The target is an antibiotic biosynthesis monooxygenase from Pseudoxanthomas.

Target sequence: MYPDTPPTSVSYRYGLATFIKVQEGARDAFIDVLGEVATVACQTPGCLDYIISLVPGEPHGVFVTEFWRSIDDQRGALHRPEIVALIERCSPLIDRVEQRALEPVA

Starting minibinder sequence: SKEERRKLKKVVLVALEYLEGVEKGEIEVDPFAFDDLKERAKKALGGEKVKSKKGLGILIRAALIATPERKEEIREQIKELRKKLRELQ

Predicted complex (target, then binder):
Amino acid sequence: MYPDTPPTSVSYRYGLATFIKVQEGARDAFIDVLGEVATVACQTPGCLDYIISLVPGEPHGVFVTEFWRSIDDQRGALHRPEIVALIERCSPLIDRVEQRALEPVA
Amino acid sequence: SKEERRKLKKVVLVALEYLEGVEKGEIEVDPFAFDDLKERAKKALGGEKVKSKKGLGILIRAALIATPERKEEIREQIKELRKKLRELQ
């Protein structure tokens, strides 16, 4: 019988839900840039999911759900020069942002 | 330009003061941090909206990390903003 090995570090999932309302007429251009963000993010260590969705009934809305092994992994992605540049490129297309951290339970 | 530099300096200061306030617990962070930062910058610019990529980029980057769970990242961004403020003098 083997005792359980205690973890050397604790990893837990970190979630982030972001609703983005874009400027009128800007949604297609925004999604193009955000698609590049998603590609880079999904190649980043610790990314579990990065999903861009349209929101029914919100013609200017884009919803992003992100799940990461840890908040530190998401921080690492956010600091990548490619991500920094892409966010700066799309920033004029953004009208409003609502963002909430999520604690996954299942 | 000289005018663009002056406007960017004010935007940098707004982001810096916001992150300092979040770090100190003086600003309660809500889900609408980017909206709040844009309004604060607009007031600092005498009612003019921030339109430049650089200015908006500074504000959204601050908004994306403005949470109590990211204090070390907030401190790093404060250092970067202080450096940028010095460069804009």

All structures and effects described here are computed predictions, and none has been confirmed by experiment.

The first variant carries Leu64Val in the binder's third helix, where the leucine rests against target Leu78. The predicted effect is strongly negative, and the starting design remains the incumbent. No reliable binding geometry emerges. Valine is shorter and less suited to a helix, so it may lose both hydrophobic reach and local stability.

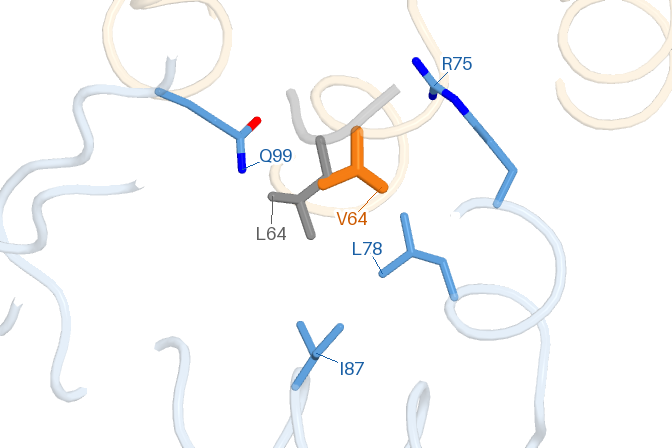
Leu64Val, with the old side chain in gray, the new one in orange, and target Arg75, Leu78, Ile87 and Gln99 in blue. Each close-up shows one of several predicted models, with close polar atoms joined by dashes; the text counts only contacts that most of the models share.

Leu64Arg replaces the same partner of target Leu78 with a long, charged side chain. Predicted affinity falls sharply, and the binder cannot be placed with confidence. Taken with valine, this suggests that the position needs both length and nonpolar character.

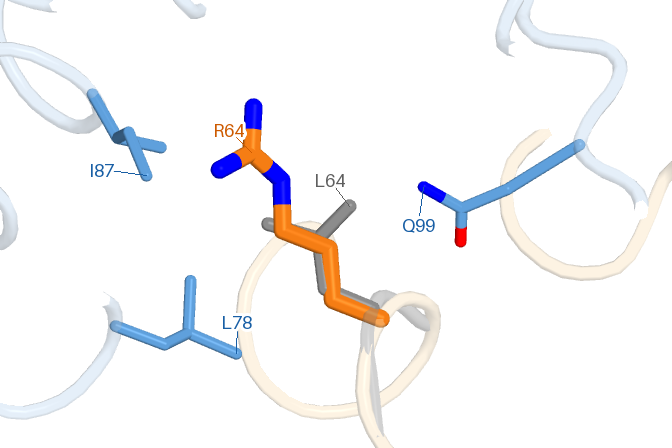
Leu64Arg, superimposed on the incumbent's pose, with target Leu78, Ile87 and Gln99.

Lys53Trp changes a third-helix lysine of the binder that lies against target Pro92. The substitution is predicted to destabilize the complex. Its contacts are uncertain, but a rigid indole may be harder to fit beside the target helix than a flexible lysine.

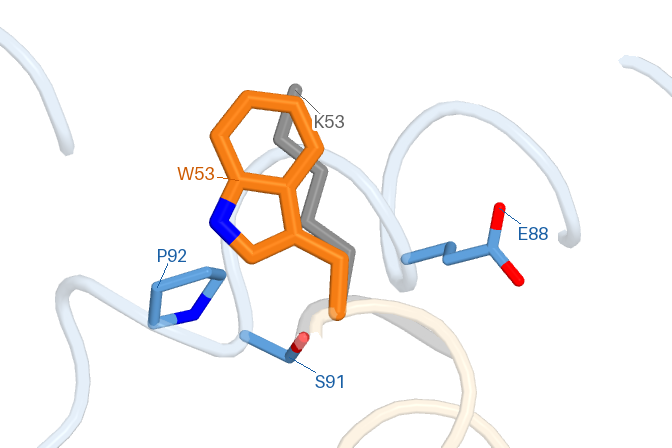
Lys53Trp beside target Glu88, Ser91 and Pro92.

Pro31Thr alters a binder loop residue that touches target Glu98 and Arg100 and shares a backbone hydrogen bond with target Gln99. The modelled interface deteriorates severely, leaving no dependable pose. Proline's ring probably holds the loop in a shape that pairs with the target strand, a restraint threonine cannot supply.

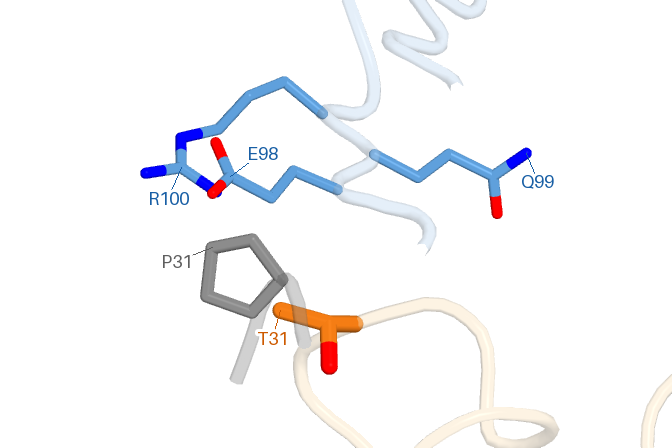
Pro31Thr with target Glu98, Gln99 and Arg100.

Lys53Tyr puts a different aromatic group in place of the lysine that meets target Pro92. Predicted affinity falls. The binder's placement is again unresolved, although the agreement with tryptophan hints that there is little room for a large ring here.

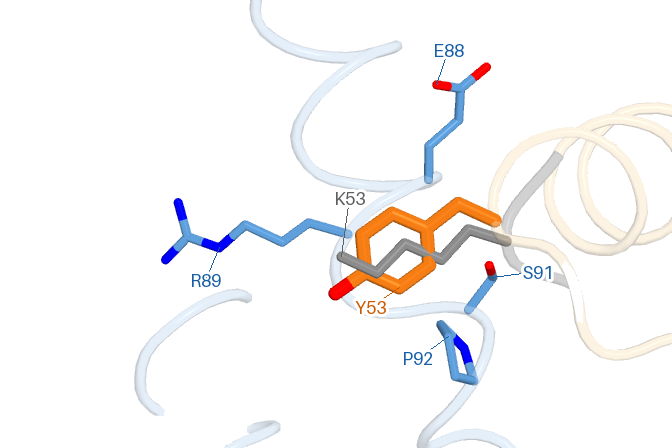
Lys53Tyr with target Glu88, Arg89, Ser91 and Pro92.

Arg61Ser shortens a residue in the binder's third helix that hydrogen-bonds to the backbone of target Leu78 and leans on target Val84. The predicted effect is negative. There is no trustworthy structure to inspect, but serine is presumably too short to reach either partner.

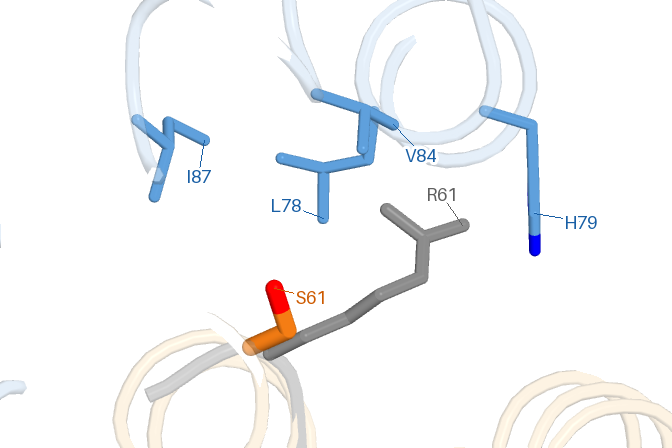
Arg61Ser with target Leu78, His79, Val84 and Ile87.

Ala63Lys adds length and charge on the same binder helix, where alanine only grazes target Gln99. This is predicted to destabilize the complex greatly, and no clear docking arrangement results. So faint a contact does not explain the loss; lysine may instead disturb the binder's own packing.

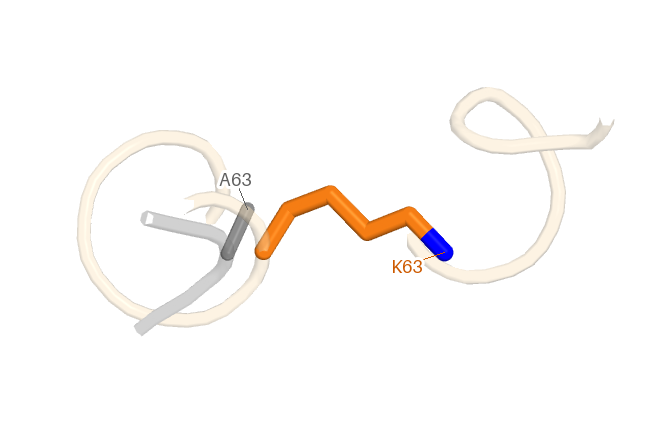
Ala63Lys, with no target residue near enough to be drawn.

Gly57Leu gives a side chain to a third-helix position that lightly brushes target Glu88 and Ser91. Predicted affinity falls steeply. The pose is uncertain, but a plausible reading is that glycine lets the binder and target helices approach closely and leucine holds them apart.

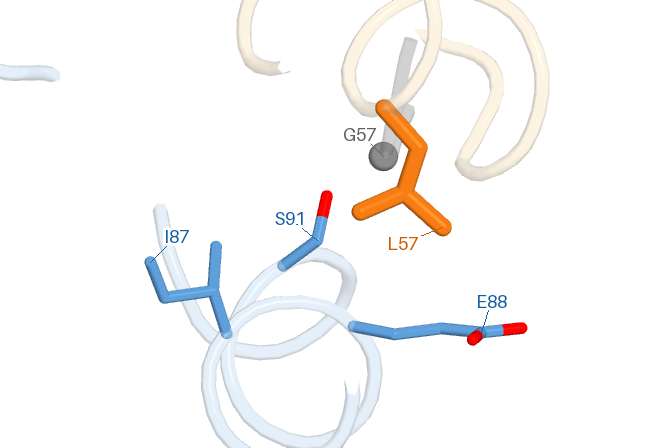
Gly57Leu beside target Ile87, Glu88 and Ser91.

Asp35Pro lies in the binder's second helix. The aspartate sits against target Arg96, forms a salt bridge with it and hydrogen-bonds to the backbone of target Val97. The predicted effect is strongly negative, with no credible bound arrangement. Proline removes the carboxylate and may also distort the helix, and this variant cannot separate those costs.

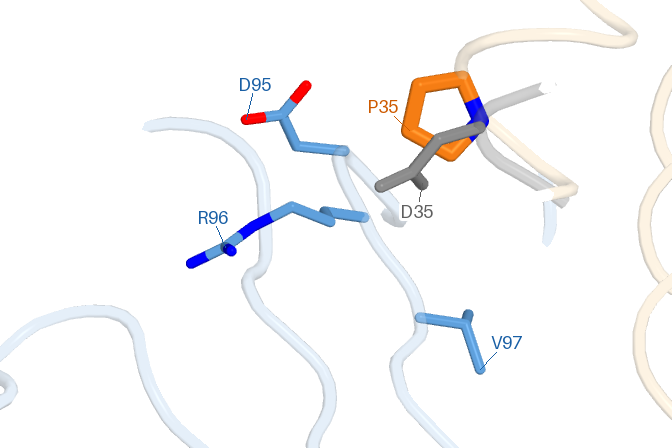
Asp35Pro with target Asp95, Arg96 and Val97.

Lys38Leu, a turn further along that helix, replaces a lysine that donates a hydrogen bond to the backbone of target Asp95. The modelled interface deteriorates greatly, and its geometry becomes unreliable. Leucine's side chain has no donor, so the binder probably loses an anchor on the target strand.

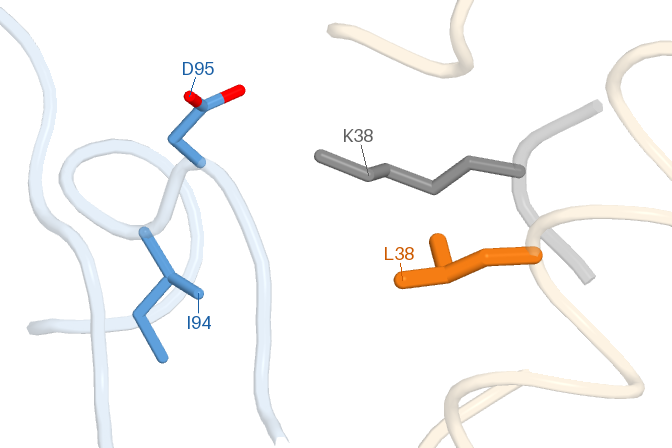
Lys38Leu with target Ile94 and Asp95.

Lys53Ala trims the binder lysine beside target Pro92 to a methyl group. Predicted affinity rises, and this variant becomes the incumbent. Alanine keeps the proline contact, while its backbone gains a hydrogen bond to target Ser91. A small, helix-favoring residue seems to permit a closer fit, which would also account for the results with tryptophan and tyrosine.

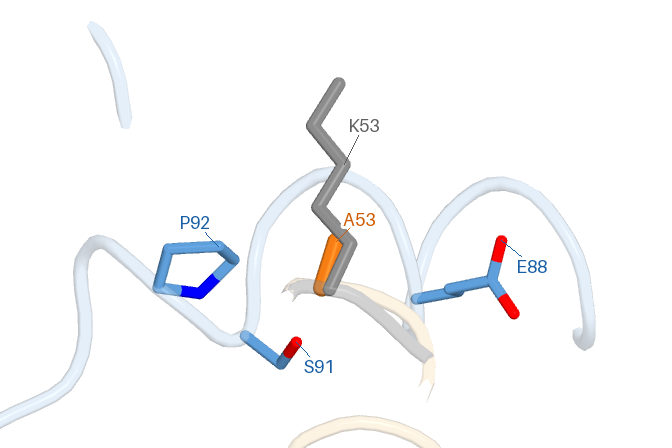
Lys53Ala with target Glu88, Ser91 and Pro92.

With Ala53 carried forward, Ile65Tyr enlarges a third-helix residue of the binder that makes only glancing contact with target Leu78. The substitution is predicted to destabilize the complex severely. No new contacts can be assigned with confidence, though the ring may crowd either the target helix or the binder's own fold.

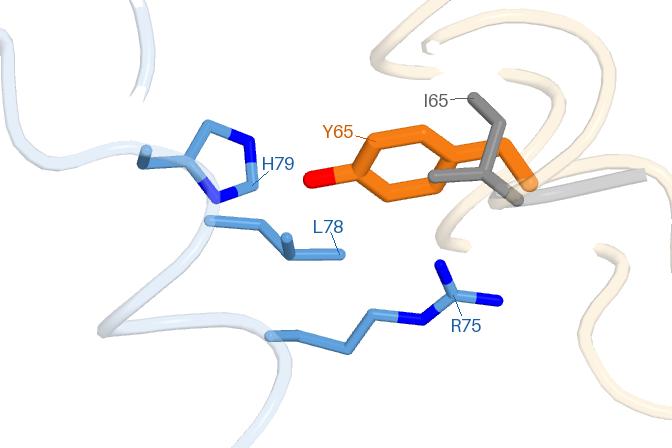
Ile65Tyr with target Arg75, Leu78 and His79.

Glu72Leu changes a glutamate in the binder's fourth helix that, in the incumbent, forms a salt bridge with target Arg75. The predicted effect is negative. Leucine merely skims the arginine, so the missing charge pair is the likely cause.

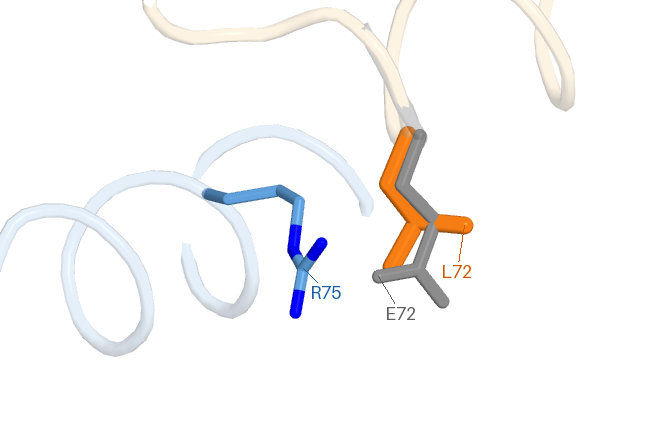
Glu72Leu beside target Arg75.

Glu73Asp shortens the neighboring binder glutamate, which lies against target Arg75 and His79. The modelled interface improves, and the substitution joins Lys53Ala in the incumbent. Aspartate stays against target Arg75 and now forms a salt bridge with it, perhaps because the shorter chain positions the charge better. Elsewhere, binder Phe32 meets target Arg96, binder Ala53 meets target Glu88, and binder Glu80 hydrogen-bonds to target His79. Binder Asp35 loses its bond to target Val97 and binder Leu64 its packing with target Leu78, so the gain may reflect a wider adjustment.

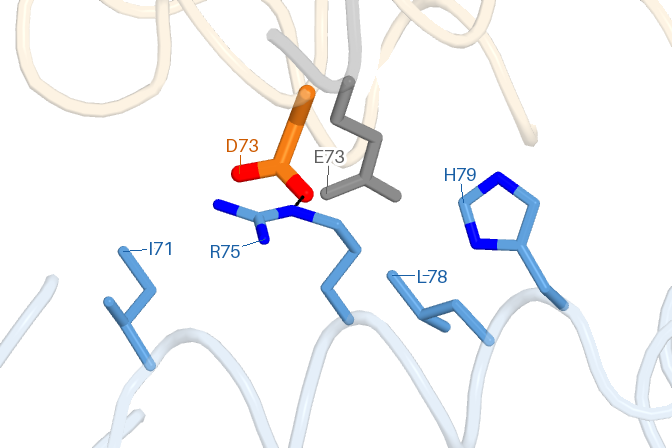
Glu73Asp with target Ile71, Arg75, Leu78 and His79.

Arg86Lys exchanges basic residues near the end of the binder's fourth helix, where arginine has no consistent contact with the target. Predicted affinity is essentially unchanged, and the incumbent keeps its arginine. Lysine finds no lasting partner either, as expected for a position outside the interface.

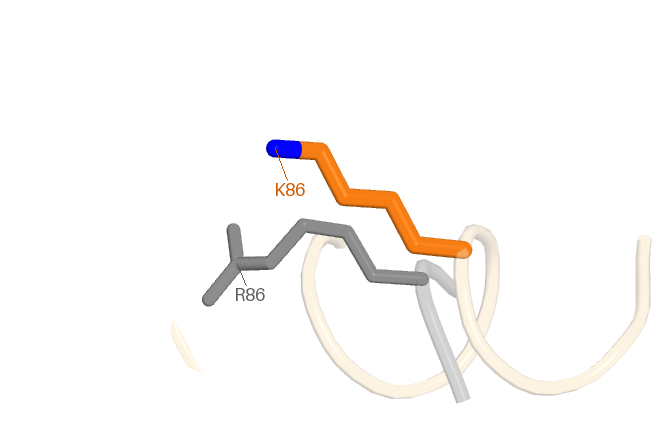
Arg86Lys, with no target residue close enough to show.

Ile65Val removes a carbon from the binder isoleucine at the fringe of target Leu78. The modelled interface deteriorates. Valine retains the same marginal contact, while binder Phe32 comes away from target Arg96, a change the local contacts do not explain. Since tyrosine also ranks lower, isoleucine may be the size that best supports this helix.

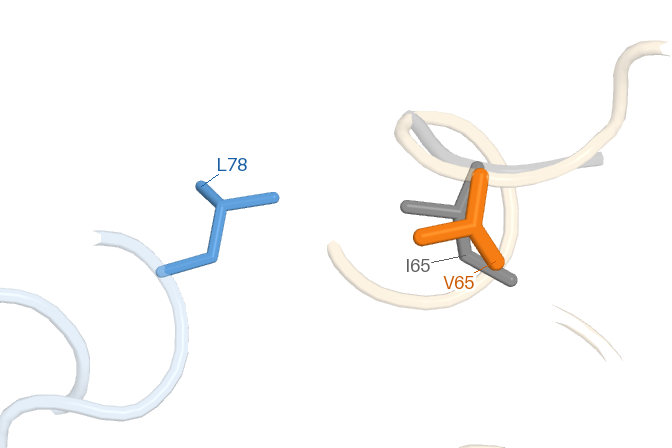
Ile65Val beside target Leu78.

Arg61Lys keeps the positive charge of the binder arginine that bonds to the backbone of target Leu78 and contacts target Val84. Predicted affinity falls sharply. Lysine scarcely reaches either residue, and the hydrogen bond from binder Glu80 to target His79 disappears. Together with serine, this points to a need for arginine's reach and broad guanidinium group, beyond charge alone.

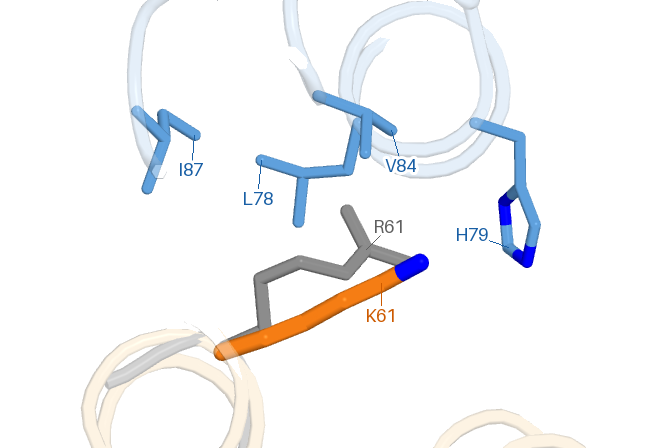
Arg61Lys with target Leu78, His79, Val84 and Ile87.

Arg70Lys makes the same exchange in a binder loop, where arginine rests on target Ile71 and hydrogen-bonds to target Gln74. It is predicted to stabilize the complex greatly, and the variant becomes the incumbent. Lysine keeps the isoleucine contact and trades the hydrogen bond for a salt bridge with target Asp72. Binder Asp35 regains its bond to target Val97, binder Ile60 settles against target Ile87, and binder Arg61 hydrogen-bonds to target His79 while leaving target Val84. Binder Ala53 gives up its contacts with target Glu88 and Ser91. The new charge pair probably contributes, along with this broader reseating.

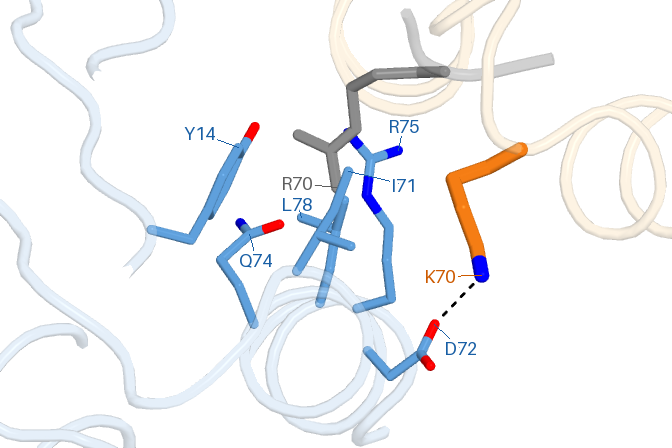
Arg70Lys with target Tyr14, Ile71, Asp72, Gln74, Arg75 and Leu78.

The best design of the series is Lys53Ala/Arg70Lys/Glu73Asp, which ranks far above the start and has a confidently predicted interface.

Final sequence: SKEERRKLKKVVLVALEYLEGVEKGEIEVDPFAFDDLKERAKKALGGEKVKSAKGLGILIRAALIATPEKKEDIREQIKELRKKLRELQ

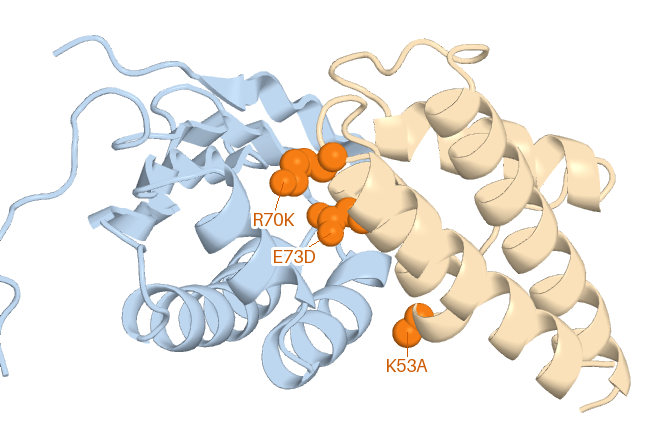
The whole final complex, with the target in pale blue, the binder in pale orange and the Lys53Ala/Arg70Lys/Glu73Asp side chains as orange spheres.

The predictions favor a binder that engages both the target strand from Asp95 to Arg100 and the helical surface beside it. Along the strand, they favor proline at binder position 31 for backbone pairing with target Gln99, aspartate at 35 for target Arg96 and the Val97 backbone, and lysine at 38 for the backbone of target Asp95. Binder Phe32 and Phe34 add aromatic packing here, although neither is varied.

Against the target's helices, the preference is for small residues at binder positions 53 and 57, near target Ser91 and Pro92, and for alanine over lysine at 63. Binder Arg61 supplies hydrogen bonds to target Leu78 and His79, while binder Leu64 covers target Leu78 and Ile87, with isoleucine preferred next to it at 65. Complementary charges of suitable length complete the modelled site: binder Lys70 for target Asp72, and binder Glu72 and Asp73 for target Arg75.

The predictions disfavor bulk at binder positions 53, 57, 63 and 65, valine at 64 or 65, arginine at 64, threonine at 31, proline at 35, and leucine in place of the charged residues at 38 and 72. Even conservative substitutions need judging site by site, since replacing arginine with lysine has a strongly negative predicted effect at binder position 61, a strongly positive one at 70 and almost none at 86.